Reshaping a nanobody against a DUF3791 protein

The target is a DUF3791 domain-containing protein from Eggerthellaceae, or possibly one domain of it. Its site spans helices and loops, mixing tyrosines and small hydrophobic residues with acidic side chains.

The target sequence is: MSEIERRKIDFSVFLLHRLSDRFERPAAHLYRELEPAKVFEGYVIPYYDVLHTLGEEYLVEDVIAYARNRGVML

The starting nanobody is: QVQLVESGGGSVQAGGSLRLSCAASGSTISTYDMAWFRQAPGKGREGVAVIYKGPYYLDAVKGRFTISQDNAKNTLYLQMNSLKPEDTAMYYCAAGRKSRKHLGLFIDDAYDYWGQGTQVTVSS

Backbone model:
């Protein structure tokens, strides 16, 4: 696994835990709801370029907007 | 209300280059967040590049595509280098109001105004 691939995975894990804190839900349960909508593989990873540079507040709101657009009930 | 018209699409062999233009009228593009999206057959619309305080890109095109904006000509550009067959798609220019509550830089629903698109076809 390349260094950039590892950074993208670490970023995804970081983001998942911020969402877990925001919604007061276990990270594993949130991941199970987000996975069918490809929130990480279809959005967070492909758009790492911009997402990792955003402030945490904007990042969390942007990813929530994406998930809801994909039909995830958050 | 801004009207957007894309041009510059066409057919090119892999490794080639194209420059897309998006001519805007009715409003000044500097008052919007401007973006390029693309849609391949049978797929949803995918954000490619956006200007938001600076340029940002889909990872798959970073280093190959360059978004830019000429406010004097009220025109948005996408320079596309080292084109690959997977870049084949209809390319759309989009404008989003800066006052919108939710950021959504690469989410098509966050953009209020759209062009009709210009086709890019890359053969191997």
């Amino acid at each position: 696994m390349s260094e950039i691939e590892r950074r993208k995975i670490d970023f995804s894990v970081f983001l998942l835990h911020r969402l877990s804190d925001r919604f007061e839900r276990p990270a594993a349960h949130l991941y199970r709801e987000l996975e069918p909508a490809k929130v990480f593989e279809g959005y967070v990873i492909p758009y790492y370029d911009v997402l990792h540079t955003l402030g945490e507040e904007y990042l969390v709101e942007d990813v929530i907007a994406y998930a809801r657009n994909r039909g995830v009930m958050l | 209300q801004v009207q957007l018209v894309e041009s510059g699409g066409g057919s090119v062999q892999a490794g080639g280059s194209l420059r897309l233009s998006c001519a805007a009228s009715g409003s000044t593009i500097s008052t919007y967040d401007m973006a390029w999206f693309r849609q391949a057959p049978g797929k949803g619309r995918e954000g490619v590049a956006v200007i938001y305080k600076g340029p940002y890109y889909l990872d798959a095109v970073k280093g190959r595509f360059t978004i830019s904006q000429d406010n004097a000509k009220n025109t948005l550009y996408l320079q596309m280098n080292s084109l690959k067959p997977e870049d084949t798609a209809m390319y759309y220019c989009a404008a989003g109001r800066k006052s919108r509550k939710h950021l959504g830089l690469f989410i098509d629903d966050a953009y209020d105004y759209w062009g009709q698109g210009t086709q890019v076809t890359v053969s191997s």

Numbering runs sequentially along each chain, without an antibody scheme. All structures and binding effects here are computed, not measured, and may be mistaken. Each round makes one or more swaps in the binder and compares the result with the reference, the best design so far.

The binder's I107, in CDR3, rests against the target's Y43, A65 and Y66. Could I107V give a tighter hold? No, the predicted hold stays similar, and the reference is unchanged. Valine is one carbon smaller and still hydrophobic, which may explain the tolerance, although its placement is uncertain.

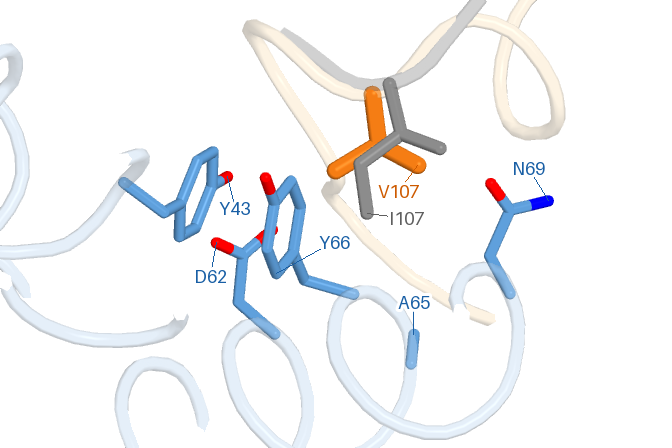
I107V is shown near the target's Y43, A65 and Y66, with the old side chain gray, the new one orange and target residues blue. Throughout, dashed lines are the polar contacts of just the one model drawn; the discussion ignores those that don't recur across predictions.

Does L58A+F106P+I107F damage binding? L58, in CDR2, lies against the target's P46 and Y47, while F106, in CDR3, meets its Y47 and V50, and I107 its Y43, A65 and Y66. It does; predicted binding suffers, and the swaps are dropped. No reliable pose emerges. Proline constrains the loop and phenylalanine may crowd position 107, but the effects cannot be separated.

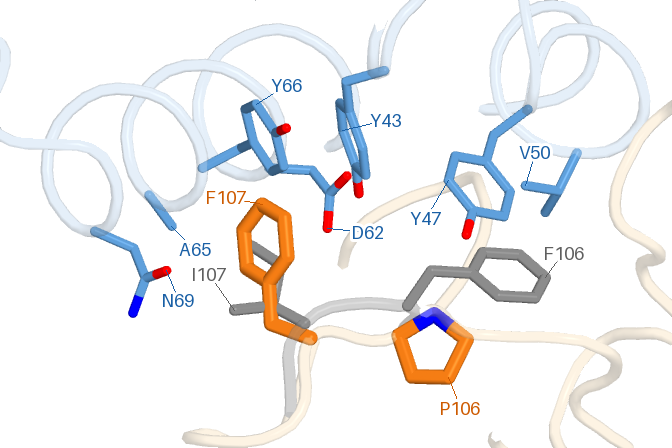
I107F and F106P are laid onto the earlier pose, near the target's Y43, Y47, V50 and Y66.

If the reference acquires only F106L, changing the side chain that meets the target's Y47 and V50, which way would binding move? Downward, the prediction says, so F106 stays. The new contacts are uncertain, but leucine is also hydrophobic, suggesting that this patch needs the size or flat face of the ring.

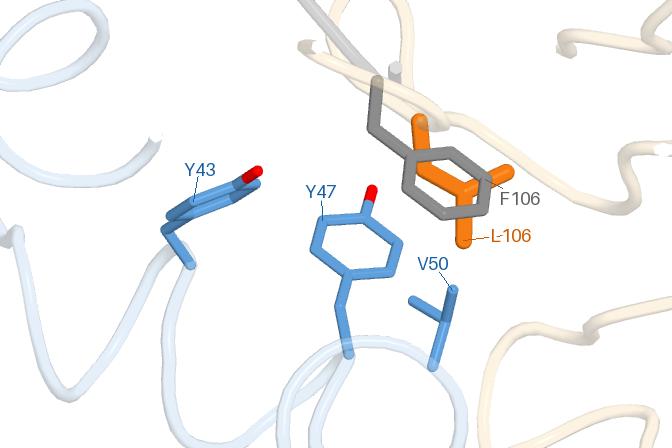
F106L is shown beside the target's Y43, Y47 and V50.

Could L58Q, replacing the leucine against the target's P46 and Y47, tighten the hold? No, the modelled hold is much the same, and the swap is not kept. Glutamine cannot be placed reliably, but tolerance of a polar residue suggests that leucine's packing contributes little.

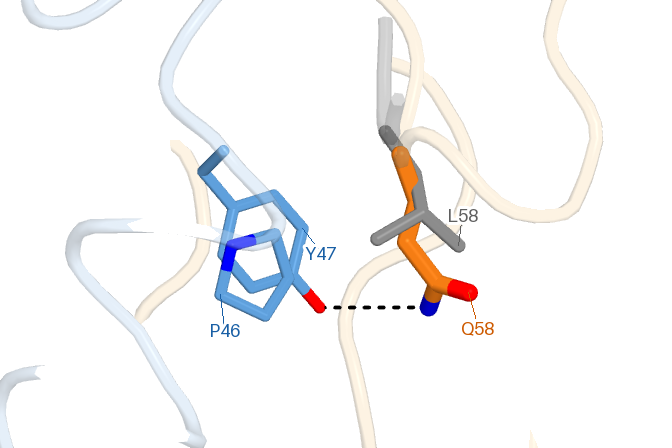
L58Q is shown beside the target's P46 and Y47.

Does F106L+I107L+D109E harm binding? F106 and I107 cover the target's patch around Y43, Y47, V50 and Y66, and D109, also in CDR3, hydrogen-bonds to its N69. It does; computed binding weakens, and the reference stands. The pose is unresolved. Each swap preserves broad chemical character, but F106L is unfavorable alone and could account for the loss.

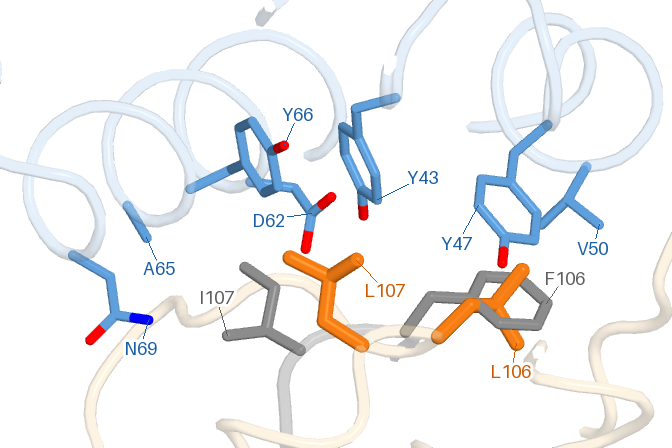
I107L and F106L are shown near the target's Y43, Y47, V50 and Y66.

The binder's Y57, in CDR2, makes a backbone hydrogen bond with the target's D49. Where would Y57V move binding? Probably nowhere; the prediction stays flat, and Y57 remains. Valine makes no consistent contact with the target, so neither the ring nor that bond appears essential.

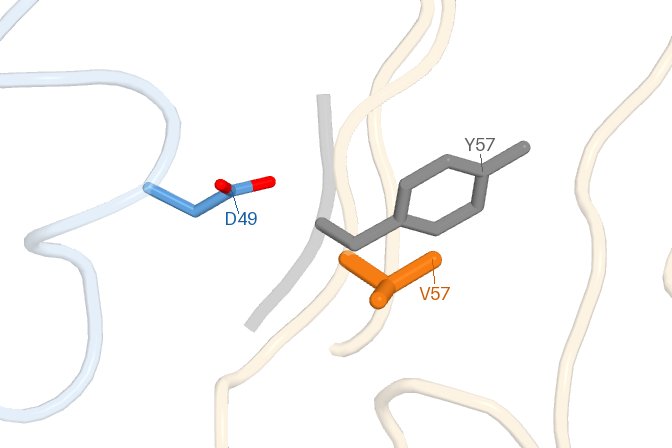
Y57V is shown near the target's D49.

Could L58I+F106S+D109G strengthen the grip? The old residues touch the target's P46 and Y47, its Y47 and V50, and its N69, respectively. No, the predicted grip is looser, and the set is discarded. With no dependable pose, one can only infer that serine leaves the hydrophobic patch uncovered, or that glycine gives up the bond to N69.

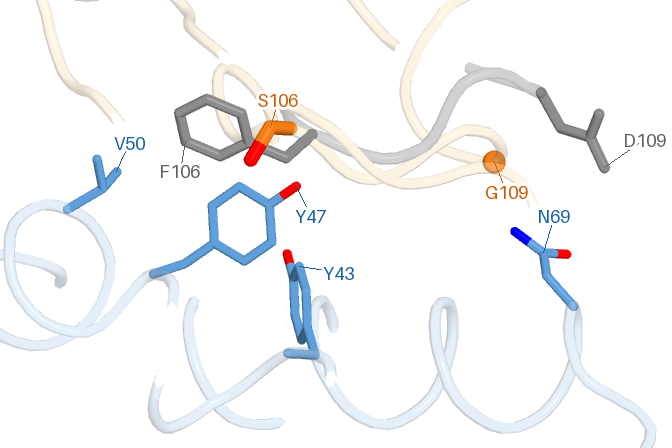
F106S and D109G are shown near the target's Y47, V50 and N69.

Is Y57L+G104K+L105E damaging? Y57 and the CDR3 residue G104 make backbone hydrogen bonds with the target's D49 and D62, respectively, while L105 only grazes its V50 and D62. It is; binding is expected to suffer, so nothing carries forward. The arrangement is uncertain. Lysine might seem suited to an acidic neighbor, but there may be no room for it, and glutamate could repel D62.

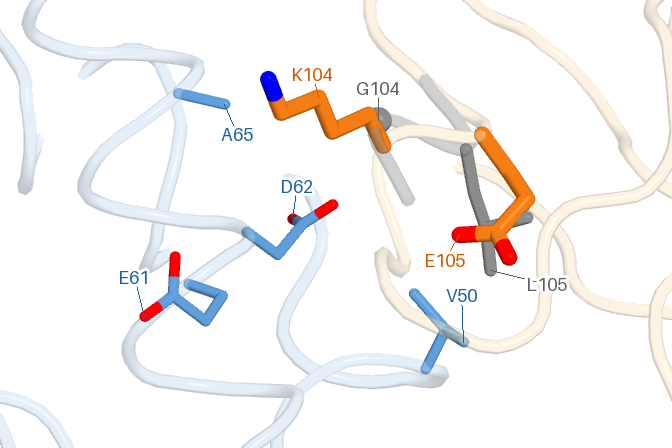
G104K and L105E are laid onto the earlier pose, near the target's V50, E61 and D62.

Which way would L58V+G104L+I107K move binding? L58 touches the target's P46 and Y47, G104 bonds to its D62, and I107 sits on its Y43, A65 and Y66. Downward, most likely, and the reference holds. The model settles on no clear pose. Bulk in place of glycine and charge on a hydrophobic patch are both plausible costs.

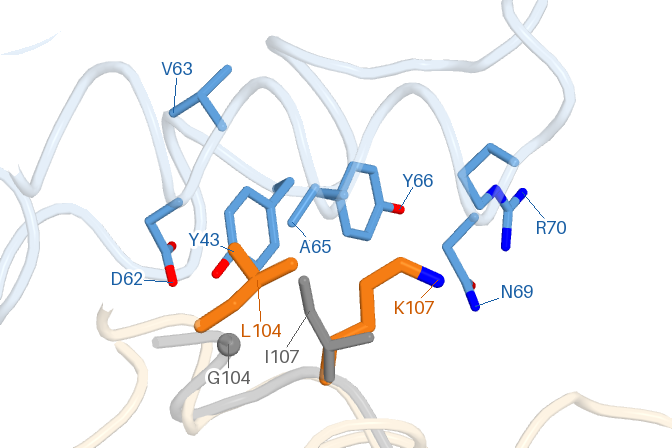
I107K and G104L are laid onto the earlier pose, near the target's Y43, D62, A65 and Y66.

Could Y56I+L103Q+F106S give a firmer hold? Y56, in CDR2, leans on the target's D49 and V50, L103, in CDR3, on its L54, and F106 on its Y47 and V50. No, the computed hold loosens, and the swaps are set aside. Their contacts cannot be established. Losing the ring at 106 is again a suspect, which leaves the other swaps hard to judge.

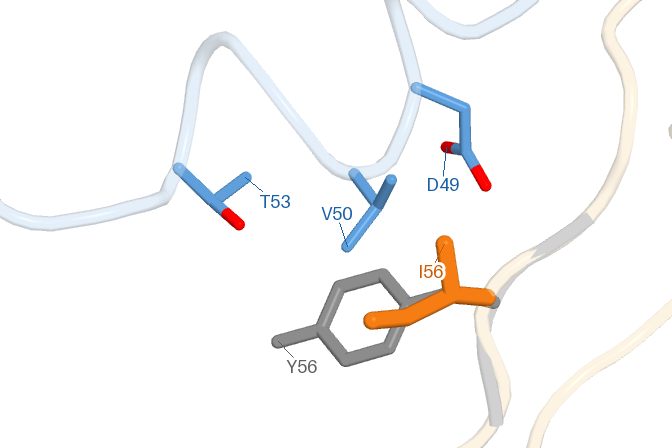
Y56I is laid onto the earlier pose, near the target's D49, V50 and T53.

Does Y57F+L58E+D59Y hurt binding? In this CDR2 stretch, Y57 bonds to the target's D49 and L58 touches its P46 and Y47. D59 forms a salt bridge with the target's K8 and meets its P46 through packing and a backbone hydrogen bond. It does; predicted binding falls, and the set is rejected. No trustworthy pose results, but tyrosine cannot form the salt bridge, and glutamate may add unwelcome charge near D49.

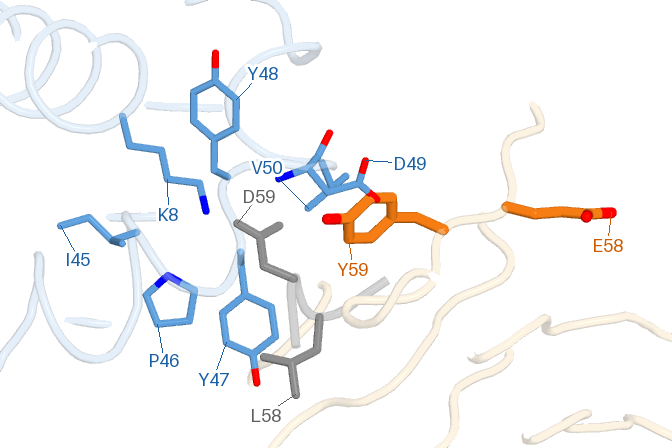
D59Y and L58E are laid onto the earlier pose, near the target's K8, P46, Y47 and D49.

Suppose the reference acquires D59N+G104I+I107T, altering the partners of the target's K8 and P46, its D62, and its Y43, A65 and Y66. Where would binding go? Downward, by the prediction, so the reference stays. The pose is in doubt. Asparagine lacks the charge that pairs with K8, isoleucine may crowd the loop, and threonine is more polar than the residue it replaces; any could contribute.

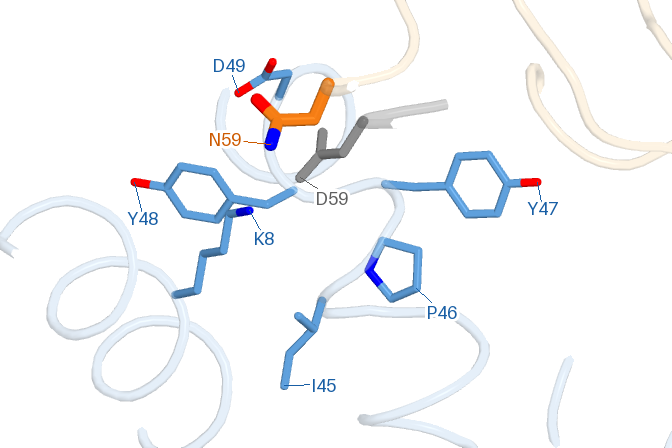
D59N is shown near the target's K8, P46, Y48 and D49.

Could Y56S+L103I+I107E tighten the hold? Y56 contacts the target's D49 and V50, L103 its L54, and I107 its Y43, A65 and Y66. No, a looser hold is predicted, and the swaps are not adopted. The contacts remain unresolved. Placing glutamate against hydrophobic surface looks costly, though it is not tested alone.

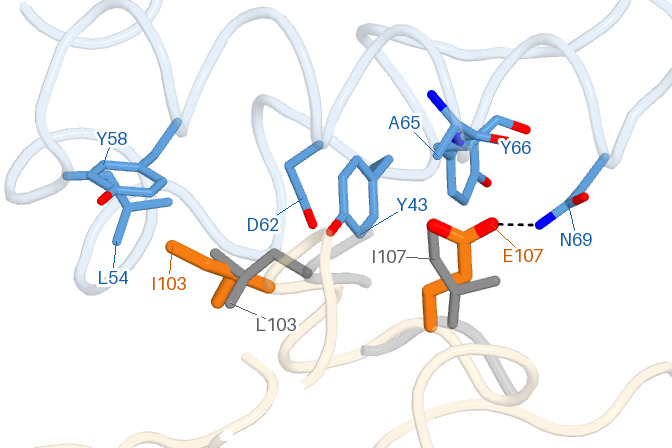
I107E and L103I are shown near the target's Y43, L54, Y58 and Y66.

Does I107D alone, at the contact with the target's Y43, A65 and Y66, damage binding? It does; modelled binding suffers, and I107 stays. Although no firm pose emerges, the effect belongs to this swap. Aspartate probably pays to shed its water here and finds no positive partner in return.

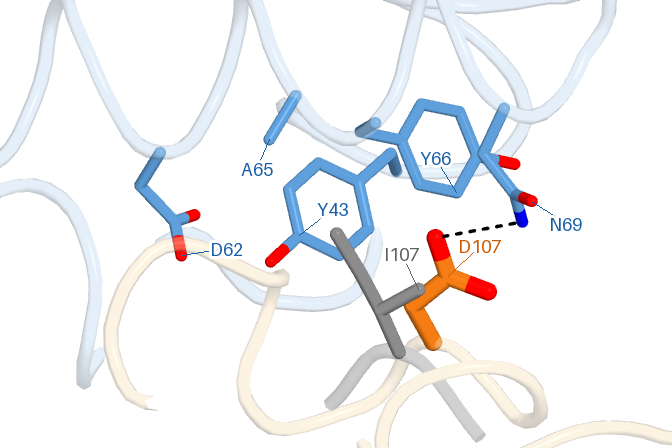
I107D is shown near the target's Y43, D62, A65 and Y66.

Which direction would binding take with K53D+L103I+D109N? K53, in CDR2, has no lasting target contact, L103 touches the target's L54, and D109 bonds to its N69. Sharply upward, the prediction says, and this becomes the reference. D53 still makes no regular contact, I103 lies against the target's Y58, and N109 both bonds to and packs against its N69. The binder's D59 gains contact with the target's Y47 and a hydrogen bond to its Y48 backbone, despite approaching the like-charged D49. The binder may be seating more closely, but no single swap can take the credit.

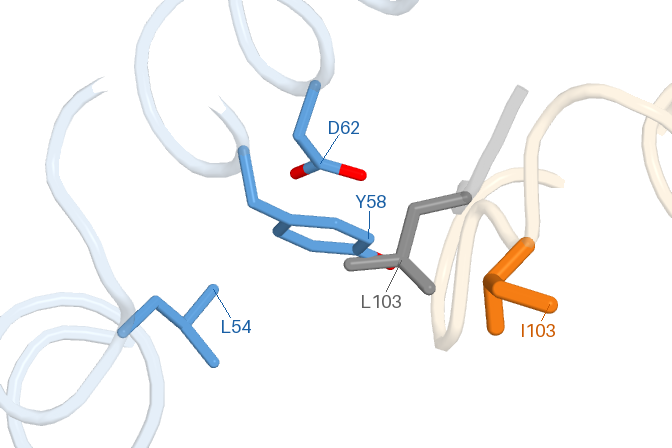
L103I is shown near the target's L54, Y58 and D62.

Could Y56E+L58S+F106M improve the hold? In this reference, Y56 touches the target's V50, L58 its P46 and Y47, and F106 its Y47 and V50. No, the predicted hold is far looser, and the swaps are dropped. The model cannot place the variant reliably. Flexible methionine may be a poor substitute for the ring, and glutamate brings charge toward the target's acidic D49.

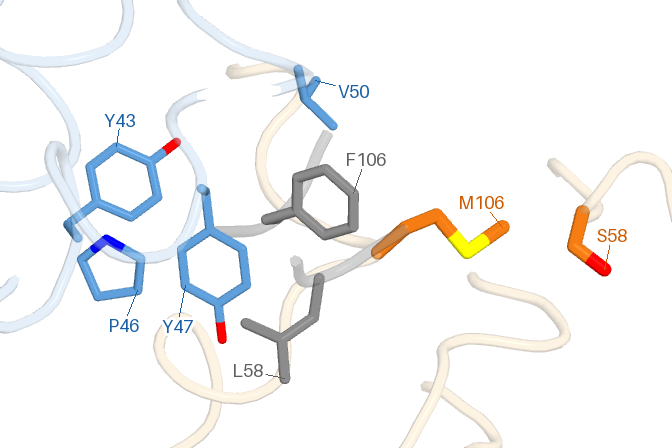
F106M and L58S are shown near the target's Y43, P46, Y47 and V50.

Does D33Y+Y56N+L58A damage binding? D33, in CDR1, has no persistent target contact, Y56 touches the target's V50, and L58 its P46 and Y47. It doesn't; predicted binding improves, and all three swaps enter the reference. Y33 makes no steady contact either, N56 still meets V50, and A58 keeps Y47 but loses P46. In CDR3, H102 and L105 gain backbone hydrogen bonds with the target's Y58 and D62, respectively. Smaller CDR2 side chains may let the loops settle, or Y33 may support them indirectly; the contacts do not decide between these.

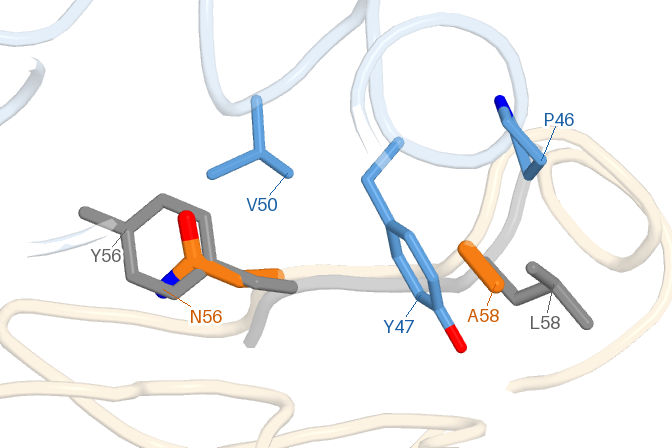
L58A and Y56N are shown near the target's P46, Y47 and V50.

The binder's I107 now touches the target's Y43, A65, Y66 and N69. If this reference acquires I107V, which way would binding move? Upward, most likely, and the swap is kept. Valine retains those partners, while the binder's L105 gains packing against the target's L54 and F106 gains a backbone hydrogen bond with its Y43. The smaller side chain may let CDR3 lie closer. Since the same swap is neutral in the starting design, its benefit appears to depend on the other changes.

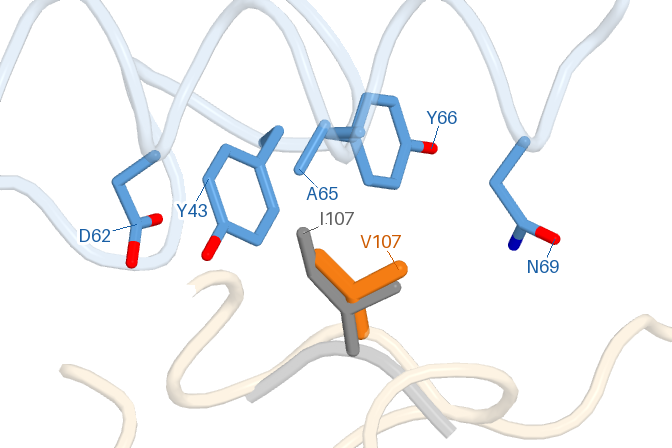
I107V is shown near the target's Y43, A65, Y66 and N69.

The best design overall carries D33Y+K53D+Y56N+L58A+L103I+I107V+D109N. It has a confidently modelled interface and is predicted to bind far better than the start.

Its sequence is: QVQLVESGGGSVQAGGSLRLSCAASGSTISTYYMAWFRQAPGKGREGVAVIYDGPNYADAVKGRFTISQDNAKNTLYLQMNSLKPEDTAMYYCAAGRKSRKHIGLFVDNAYDYWGQGTQVTVSS

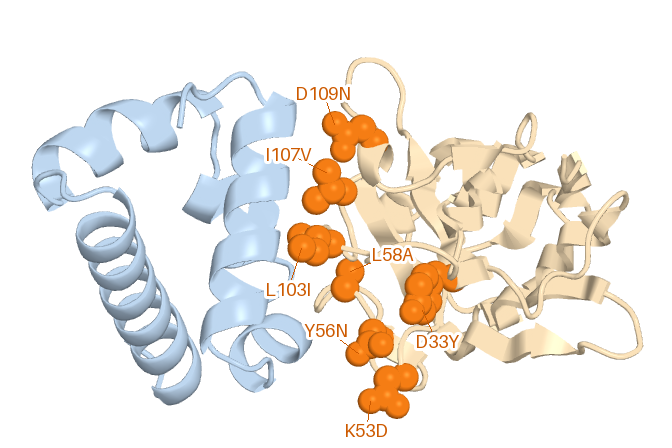
The final complex shows the target in pale blue and the binder in pale orange, with side chains that differ from the start as orange spheres.

The predictions favor a binder whose CDR3 covers the target's tyrosine-rich surface. Position 106 prefers phenylalanine against the target's Y43, Y47 and V50; every variant replacing it fares worse. Position 107 suits a compact hydrophobic residue, ultimately valine, against the target's Y43, A65, Y66 and N69. Around these, the favored design has hydrophobic side chains at 103 and 105, glycine at 104 with a backbone bond to the target's D62, and polar D108 and N109 bonding to its N69.

On the other side of the interface, the binder's D59 pairs with the target's K8, and its framework K62 with the target's D49. Positions 56 and 58 can be smaller than at the start, and 57 tolerates losing its ring. The clearest things to avoid are giving up the ring at 106 and putting an acid at 107. The predictions also lean against enlarging G104 or removing the charge of D59, though those swaps appear only alongside others.